Substitutions in a minibinder against a class A beta-lactamase

The target is a class A beta-lactamase from Sulfobacillus.

Target sequence: MIKAEAEKRIEDIVHAFSGHISFYAEHMQTHETLTREPDRVMETASVIKLPIMAATFQYLADEHKILSEPLTLQVEDMVDGSGILQHLSPGLSLSIKDVMTLMIIVSDNTATNMILRQVGIPRVNRFIQSLGLSQTRLLKRIDFTIPGPIGLATSRELGMILTQLYHRTLVNKDASDIMWDILCRQQYNTIMTRHLPYEWITEEDNNPPKVQIGSKSGSLEGIRNDVGIITTPWGDYVLAILSEHSRDLRFHIDNEALVILPQLSRIIFDYFSPEQPS

Starting minibinder, 92 residues: MTKVDRLKEWMDRASSGFKSQEGKELALEVFQIIDEAEELKNKNGSKLTKKQIDEALNKVLAKFEKYAKKYGGSFEEALKEYKEFVKELKKL

The predicted pose of the binder on its target:
Amino acid sequence: MIKAEAEKRIEDIVHAFSGHISFYAEHMQTHETLTREPDRVMETASVIKLPIMAATFQYLADEHKILSEPLTLQVEDMVDGSGILQHLSPGLSLSIKDVMTLMIIVSDNTATNMILRQVGIPRVNRFIQSLGLSQTRLLKRIDFTIPGPIGLATSRELGMILTQLYHRTLVNKDASDIMWDILCRQQYNTIMTRHLPYEWITEEDNNPPKVQIGSKSGSLEGIRNDVGIITTPWGDYVLAILSEHSRDLRFHIDNEALVILPQLSRIIFDYFSPEQPS
Amino acid sequence: MTKVDRLKEWMDRASSGFKSQEGKELALEVFQIIDEAEELKNKNGSKLTKKQIDEALNKVLAKFEKYAKKYGGSFEEALKEYKEFVKELKKL
Repeated sequence: MIKAEAEKRIEDIVHAFSGHISFYAEHMQTHETLTREPDRVMETASVIKLPIMAATFQYLADEHKILSEPLTLQVEDMVDGSGILQHLSPGLSLSIKDVMTLMIIVSDNTATNMILRQVGIPRVNRFIQSLGLSQTRLLKRIDFTIPGPIGLATSRELGMILTQLYHRTLVNKDASDIMWDILCRQQYNTIMTRHLPYEWITEEDNNPPKVQIGSKSGSLEGIRNDVGIITTPWGDYVLAILSEHSRDLRFHIDNEALVILPQLSRIIFDYFSPEQPS
Repeated sequence: MTKVDRLKEWMDRASSGFKSQEGKELALEVFQIIDEAEELKNKNGSKLTKKQIDEALNKVLAKFEKYAKKYGGSFEEALKEYKEFVKELKKL
């Protein structure tokens, strides 16, 4: 597929969507980009948990703490929405690594508040600023009684975080390796992976998948986001997709964004993987 | 509650209505100033001098003034609301 053809198909998808789409895609070997409004400031929903995880690794290094550091589930951490910890008993002790894992792979909101009680919003934002990111910001802990966005970002700046992770320079190499492993264990596969070729993304005959995806999604009323790194036999790329102001407010698998955005992900995959078997 | 805490609370409510691109940009700039003040408060054992508080409030004022001058409309209303908030805050 040539670039003009990919851009035409993307424009048709964007035209069909009732809200705004922003994305940033970059091929890691060629540095070719494919973008739409990559500098538009948009609500992150849960994709802000990606820089929260990275900031937590920086916190551990700075405070000379280790991944087995225990965190105790407290009633004050508990919040509705995604995850499992709100359904468990206060007093449960988990390692900070396990809490971060839940924060990422099932988007656990209670786990996120446990992390933020330990690390603090100002430290997360100092870390984000240390990456040179002026349009990405954590605004509050997860509390649906307080109005306003949880976080703001651009698809370009989320792509820059993913690029540092890909190169193993996010915090340091060991932290980057662990963050990548956690992102690969993602349980929400409704956007980035949904339309990728099934035979490529699944383990077969005890061989690892030929295409690996490490990702973090986000969902709120009218908002569907997904950001990640995709590795393939034909090259690797980062992709950050943000969408907002969809008129479809349902939390349902047939939400407009969950129908349309997987098609966007597939077009970008096909463009960056031109020699793949059909 | 400290004056910095009250500023953050006010801005959390005010920015919840910022739906335009320019409004989100203003919110990012103002929260950066608030974060810097919170960090300074924490380094000083949870106290800021009146001068330091006034400096933070004036930096935020400058941001609201910039956006009101450039874009007008709802940003002029936001500037007026911020000025009223500062006036009431200084009575405490």

All structures and outcomes here come from a predictive model, with no laboratory measurement behind them.

The first mutant, E39→Q in binder helix 2, has lower predicted affinity than the starting design, which serves as the reference until a mutant improves on it. Binder E39 lies against target R126 and forms a salt bridge with it. Glutamine is similar in size but neutral, and it only grazes target Q129. Losing the charge pair is the likely cost.

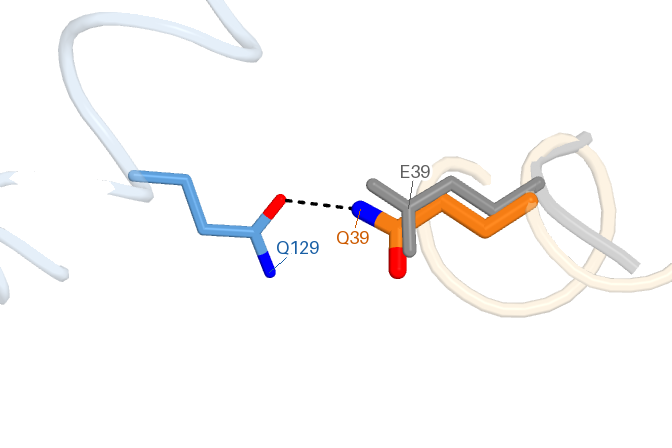
E39→Q near target Q129, with the old binder laid onto the new pose, the old side chain gray, the new one orange and target residues blue. Throughout, dashed lines are the polar contacts of just the one model drawn; the description keeps to bonds found in a majority of the models.

Reversing the same charge with E39→K also lowers computed binding. Lysine, like glutamine, gives up target R126 and retains only a marginal contact with Q129. Both results suggest that this position needs an acid to pair with the arginine, and E39 is kept.

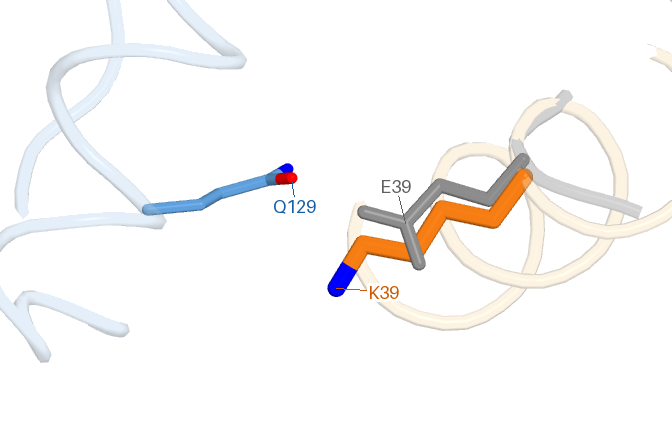
E39→K near target Q129, with the old binder laid onto the new pose.

The mutant L28→A, in helix 2, is predicted to bind far worse. Binder L28 sits among target V41, Q135, R137 and L152, covering two hydrophobic side chains and parts of two polar ones. With alanine the model cannot place the binder reliably, so there are no new contacts to compare. A methyl group is probably too small to fill this site.

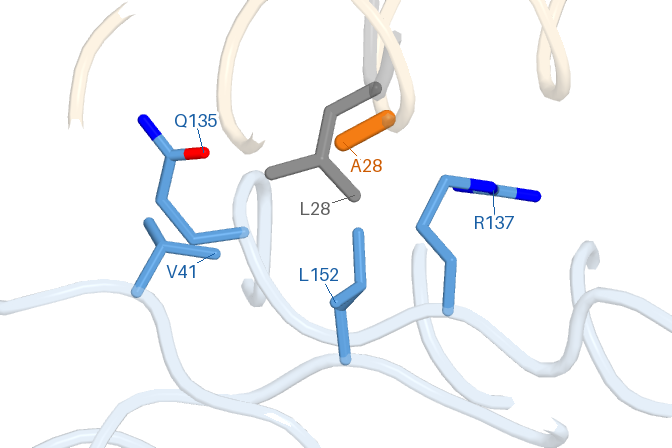
L28→A with target V41, Q135, R137 and L152.

With K24→M, one turn earlier in the helix, predicted affinity is lower. Binder K24 rests its hydrocarbon stem on target V41 and L152 while its amino group forms a salt bridge with E244. Methionine preserves that packing and adds target M42, but cannot pair with the acid. The extra nonpolar contact apparently does not make up for the salt bridge.

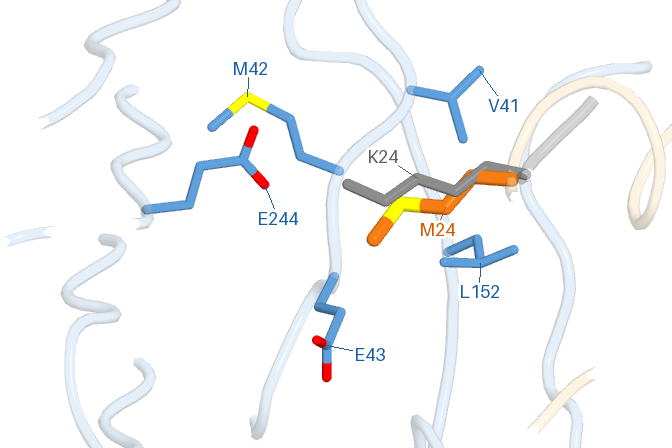
K24→M with target V41, M42, L152 and E244.

Computed binding rises sharply with K8→R in helix 1, and this mutant becomes the reference. The lysine only brushes target L139, whereas arginine comes within reach of I121 and P122 as well, although all three contacts are light. Helix 2 also changes partners: binder Q32 now meets target R137, binder D35 and E38 meet target P122, and binder F31 loses its packing against R137. The arginine's own contacts hardly explain so large a gain, which may reflect a better seating of both helices.

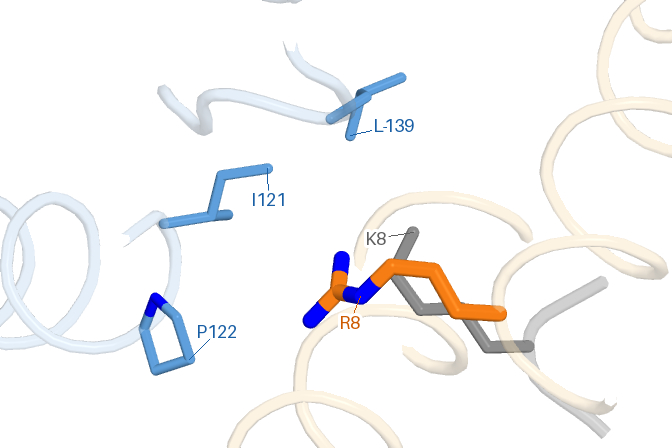
K8→R with target I121, P122 and L139.

The double mutant S16→N/S46→G is predicted to bind better, and both substitutions are carried forward. In helix 1, binder S16 touches only target P147. Asparagine extends this contact to G148 and forms a hydrogen bond to its backbone, a natural use of an amide beside a loop. Binder E9 and R13 also gain contact with target I146. Binder position 46 lies in a loop and has no persistent target contact as either residue. N16 is thus the more plausible contributor, though neither substitution is tested alone.

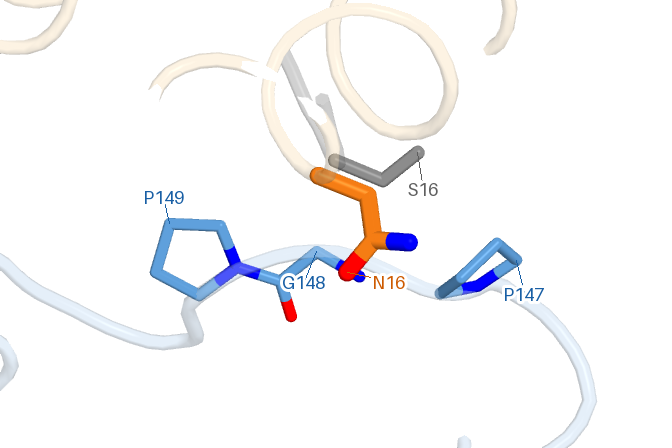
S16→N with target P147, G148 and P149.

D12→S, also in helix 1, raises predicted affinity and joins the reference. Binder D12 lies against target K140, while the smaller serine just skims L139, K140, I146, P147 and G148. No strong new interaction accounts for the gain. One possibility is that a small, neutral side chain lets the helix settle more easily against this target loop.

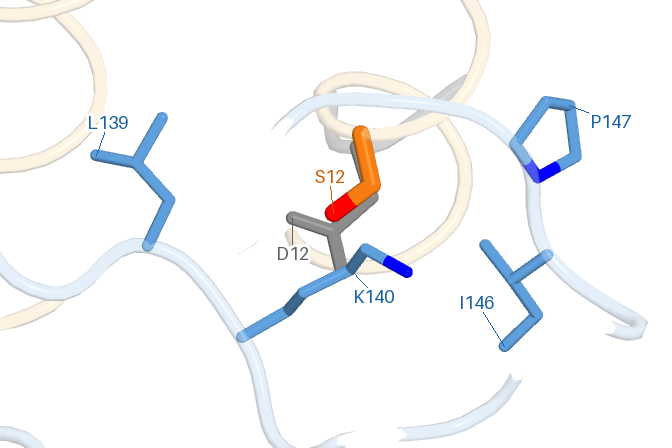
D12→S with target L139, K140, I146 and P147.

By the model, E9→M/Q21→W is far less likely to bind than the reference. Methionine at binder position 9 contacts target I146, as glutamate does. In helix 2, binder Q21 lies against target R40 and V41 and forms a hydrogen bond to the V41 backbone. Tryptophan keeps both neighbors and adds target D39, but the hydrogen bond disappears, as does the contact between binder R13 and target I146. A bulky ring in place of a well-positioned amide may be responsible, but the two substitutions cannot be separated.

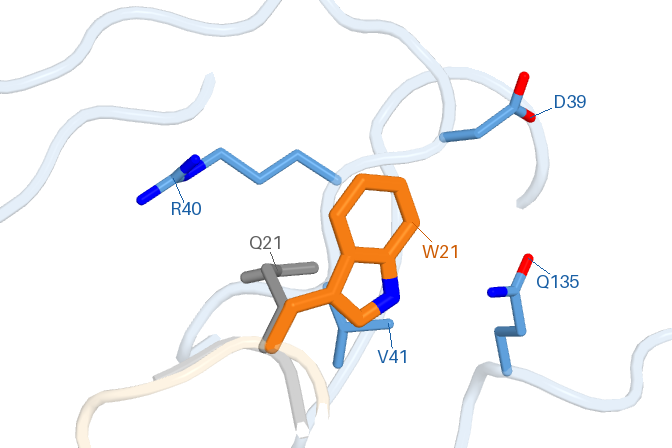
Q21→W with target D39, R40, V41 and Q135.

Computed binding goes down with N16→L/Q21→D. Binder L16 still touches target P147, but loses G148 and has no polar group to bond to its backbone. Binder D21 forms a salt bridge with target R40 in place of the glutamine's packing and its hydrogen bond to V41. The new charge pair seems insufficient to offset the loss of two bonds to the target backbone, although the share of each substitution is unknown.

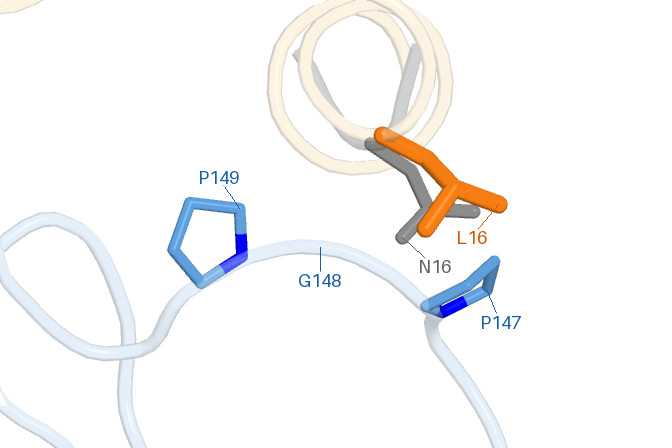
N16→L with target P147, G148 and P149.

The helix 1 mutant S12→L/R13→D is predicted to bind worse. Leucine makes fuller contact than serine with target L139, K140 and I146. Binder R13 spans target I146 and P147, whereas the shorter aspartate reaches only P147. Elsewhere, binder R8 loses its packing against target I121, and binder N16 loses its hydrogen bond to G148. Added bulk at position 12 may displace the helix, but the change in length and charge at position 13 could also contribute.

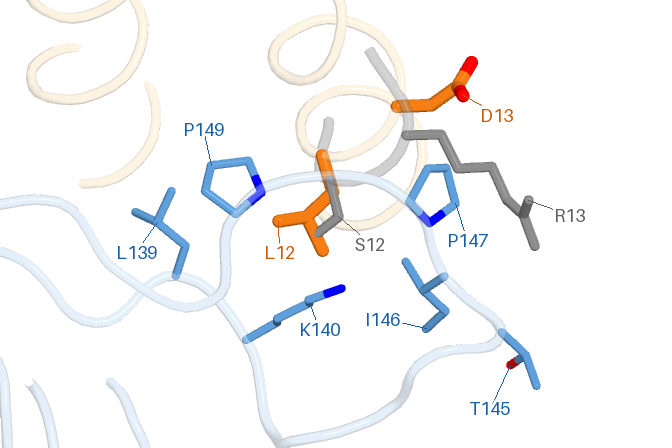
S12→L/R13→D with target L139, K140, I146 and P147.

For D35→H in helix 2, predicted affinity is lower. In the reference, binder D35 touches target P122, forms a hydrogen bond with N125 and makes a salt bridge with R137. Histidine lies against P122, N125 and R126 and bonds to Q129, but the salt bridge is gone. Binder Q32 gains a hydrogen bond to target R137, while binder R8 loses its packing with I121, and binder E39 with P122 and R126. A compact acid appears to suit this arginine-bordered site better than a larger, mostly neutral ring.

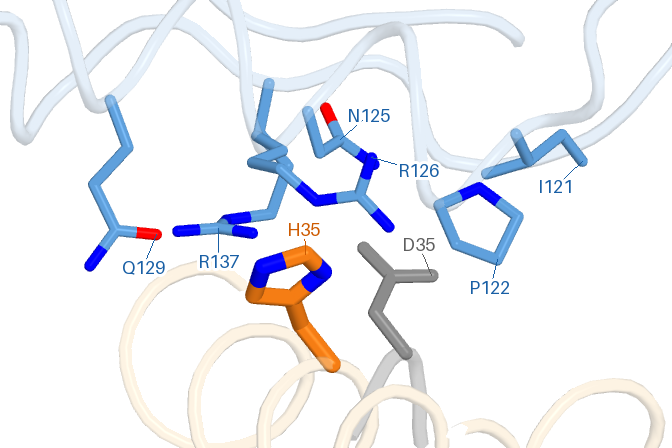
D35→H with target P122, N125, R126, Q129 and R137.

L28→I leaves computed binding about the same, and the reference retains leucine. Binder L28 now contacts target V41, Q135 and L152, and isoleucine keeps the latter two. Set beside the alanine result, this suggests that hydrophobic volume matters more here than the exact branching of the side chain.

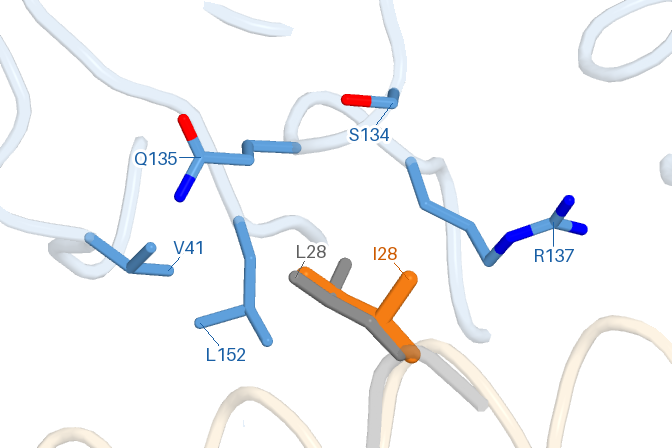
L28→I with target V41, Q135, R137 and L152.

The mutant K24→R is predicted to bind about as well as the reference and is not carried forward. Arginine reproduces the lysine's packing with target V41 and L152, its hydrogen bond to the V41 backbone and its salt bridge with E244. It adds a salt bridge with target E43, but also brings its positive charge near target R40. The added attraction and repulsion may roughly cancel.

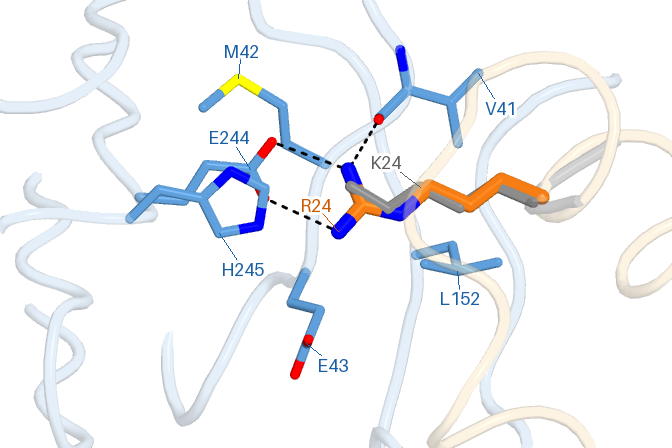
K24→R with target V41, E43, L152 and E244.

With K24→E, predicted affinity is far lower. Glutamate still lies against target V41 and L152, but loses the backbone hydrogen bond and places a negative charge beside target E244. Binder S12 gains a hydrogen bond to the backbone of target P147, while binder E39 loses its packing with target R126. The series at position 24 is consistent with a need for positive charge: lysine and arginine are comparable, neutral methionine is worse and glutamate is far worse.

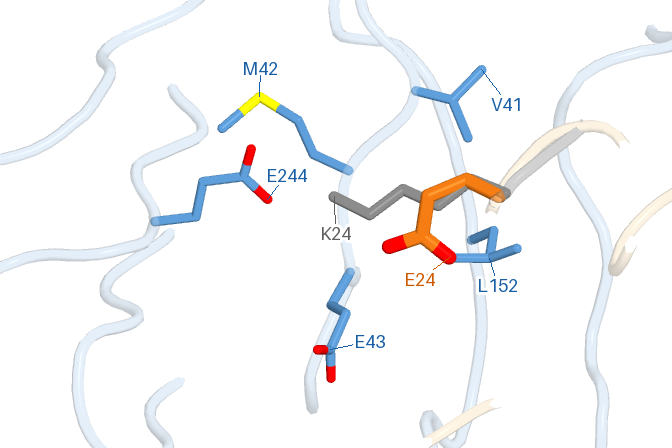
K24→E with target V41, E43, L152 and E244.

The best design overall carries K8→R/D12→S/S16→N/S46→G. It is predicted to bind far better than the starting design, and the model is confident in its interface.

Final sequence: MTKVDRLREWMSRASNGFKSQEGKELALEVFQIIDEAEELKNKNGGKLTKKQIDEALNKVLAKFEKYAKKYGGSFEEALKEYKEFVKELKKL

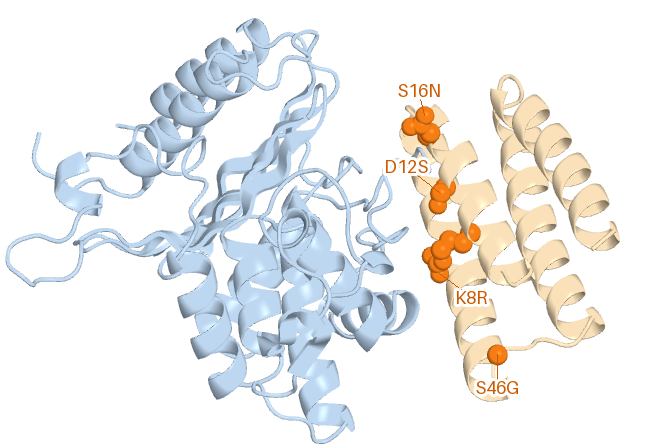
The final complex, with the target pale blue, the binder pale orange and side chains that differ from the start shown as orange spheres.

Against this target, the predictions favor a binder whose helix 2 combines a hydrophobic center with complementary charges on either side. Position 28 needs a large aliphatic side chain, leucine or isoleucine, near target Q135 and L152. Position 24 needs a long, positive one that crosses target V41 and L152 to reach E244. Acids are preferred at positions 35 and 39, facing target R137 and R126 respectively. On helix 1, the model favors arginine at position 8, which in the final design lies against target I121 and bonds to the L139 backbone, and a small serine at position 12. Binder N16 and Q21 offer amides to the backbones of target G148 and V41, and binder R13 covers target I146 and P147, although support for these three comes only from double mutants.

The predictions disfavor shrinking position 28 to alanine, neutralizing or reversing the charge at 24 or 39, and placing histidine at 35. With less certainty, they also argue against bulky hydrophobic residues at 12, 16 and 21. In this series, touching more target residues does not improve computed binding when it comes at the expense of a salt bridge or a side chain's hydrogen bond to the target backbone.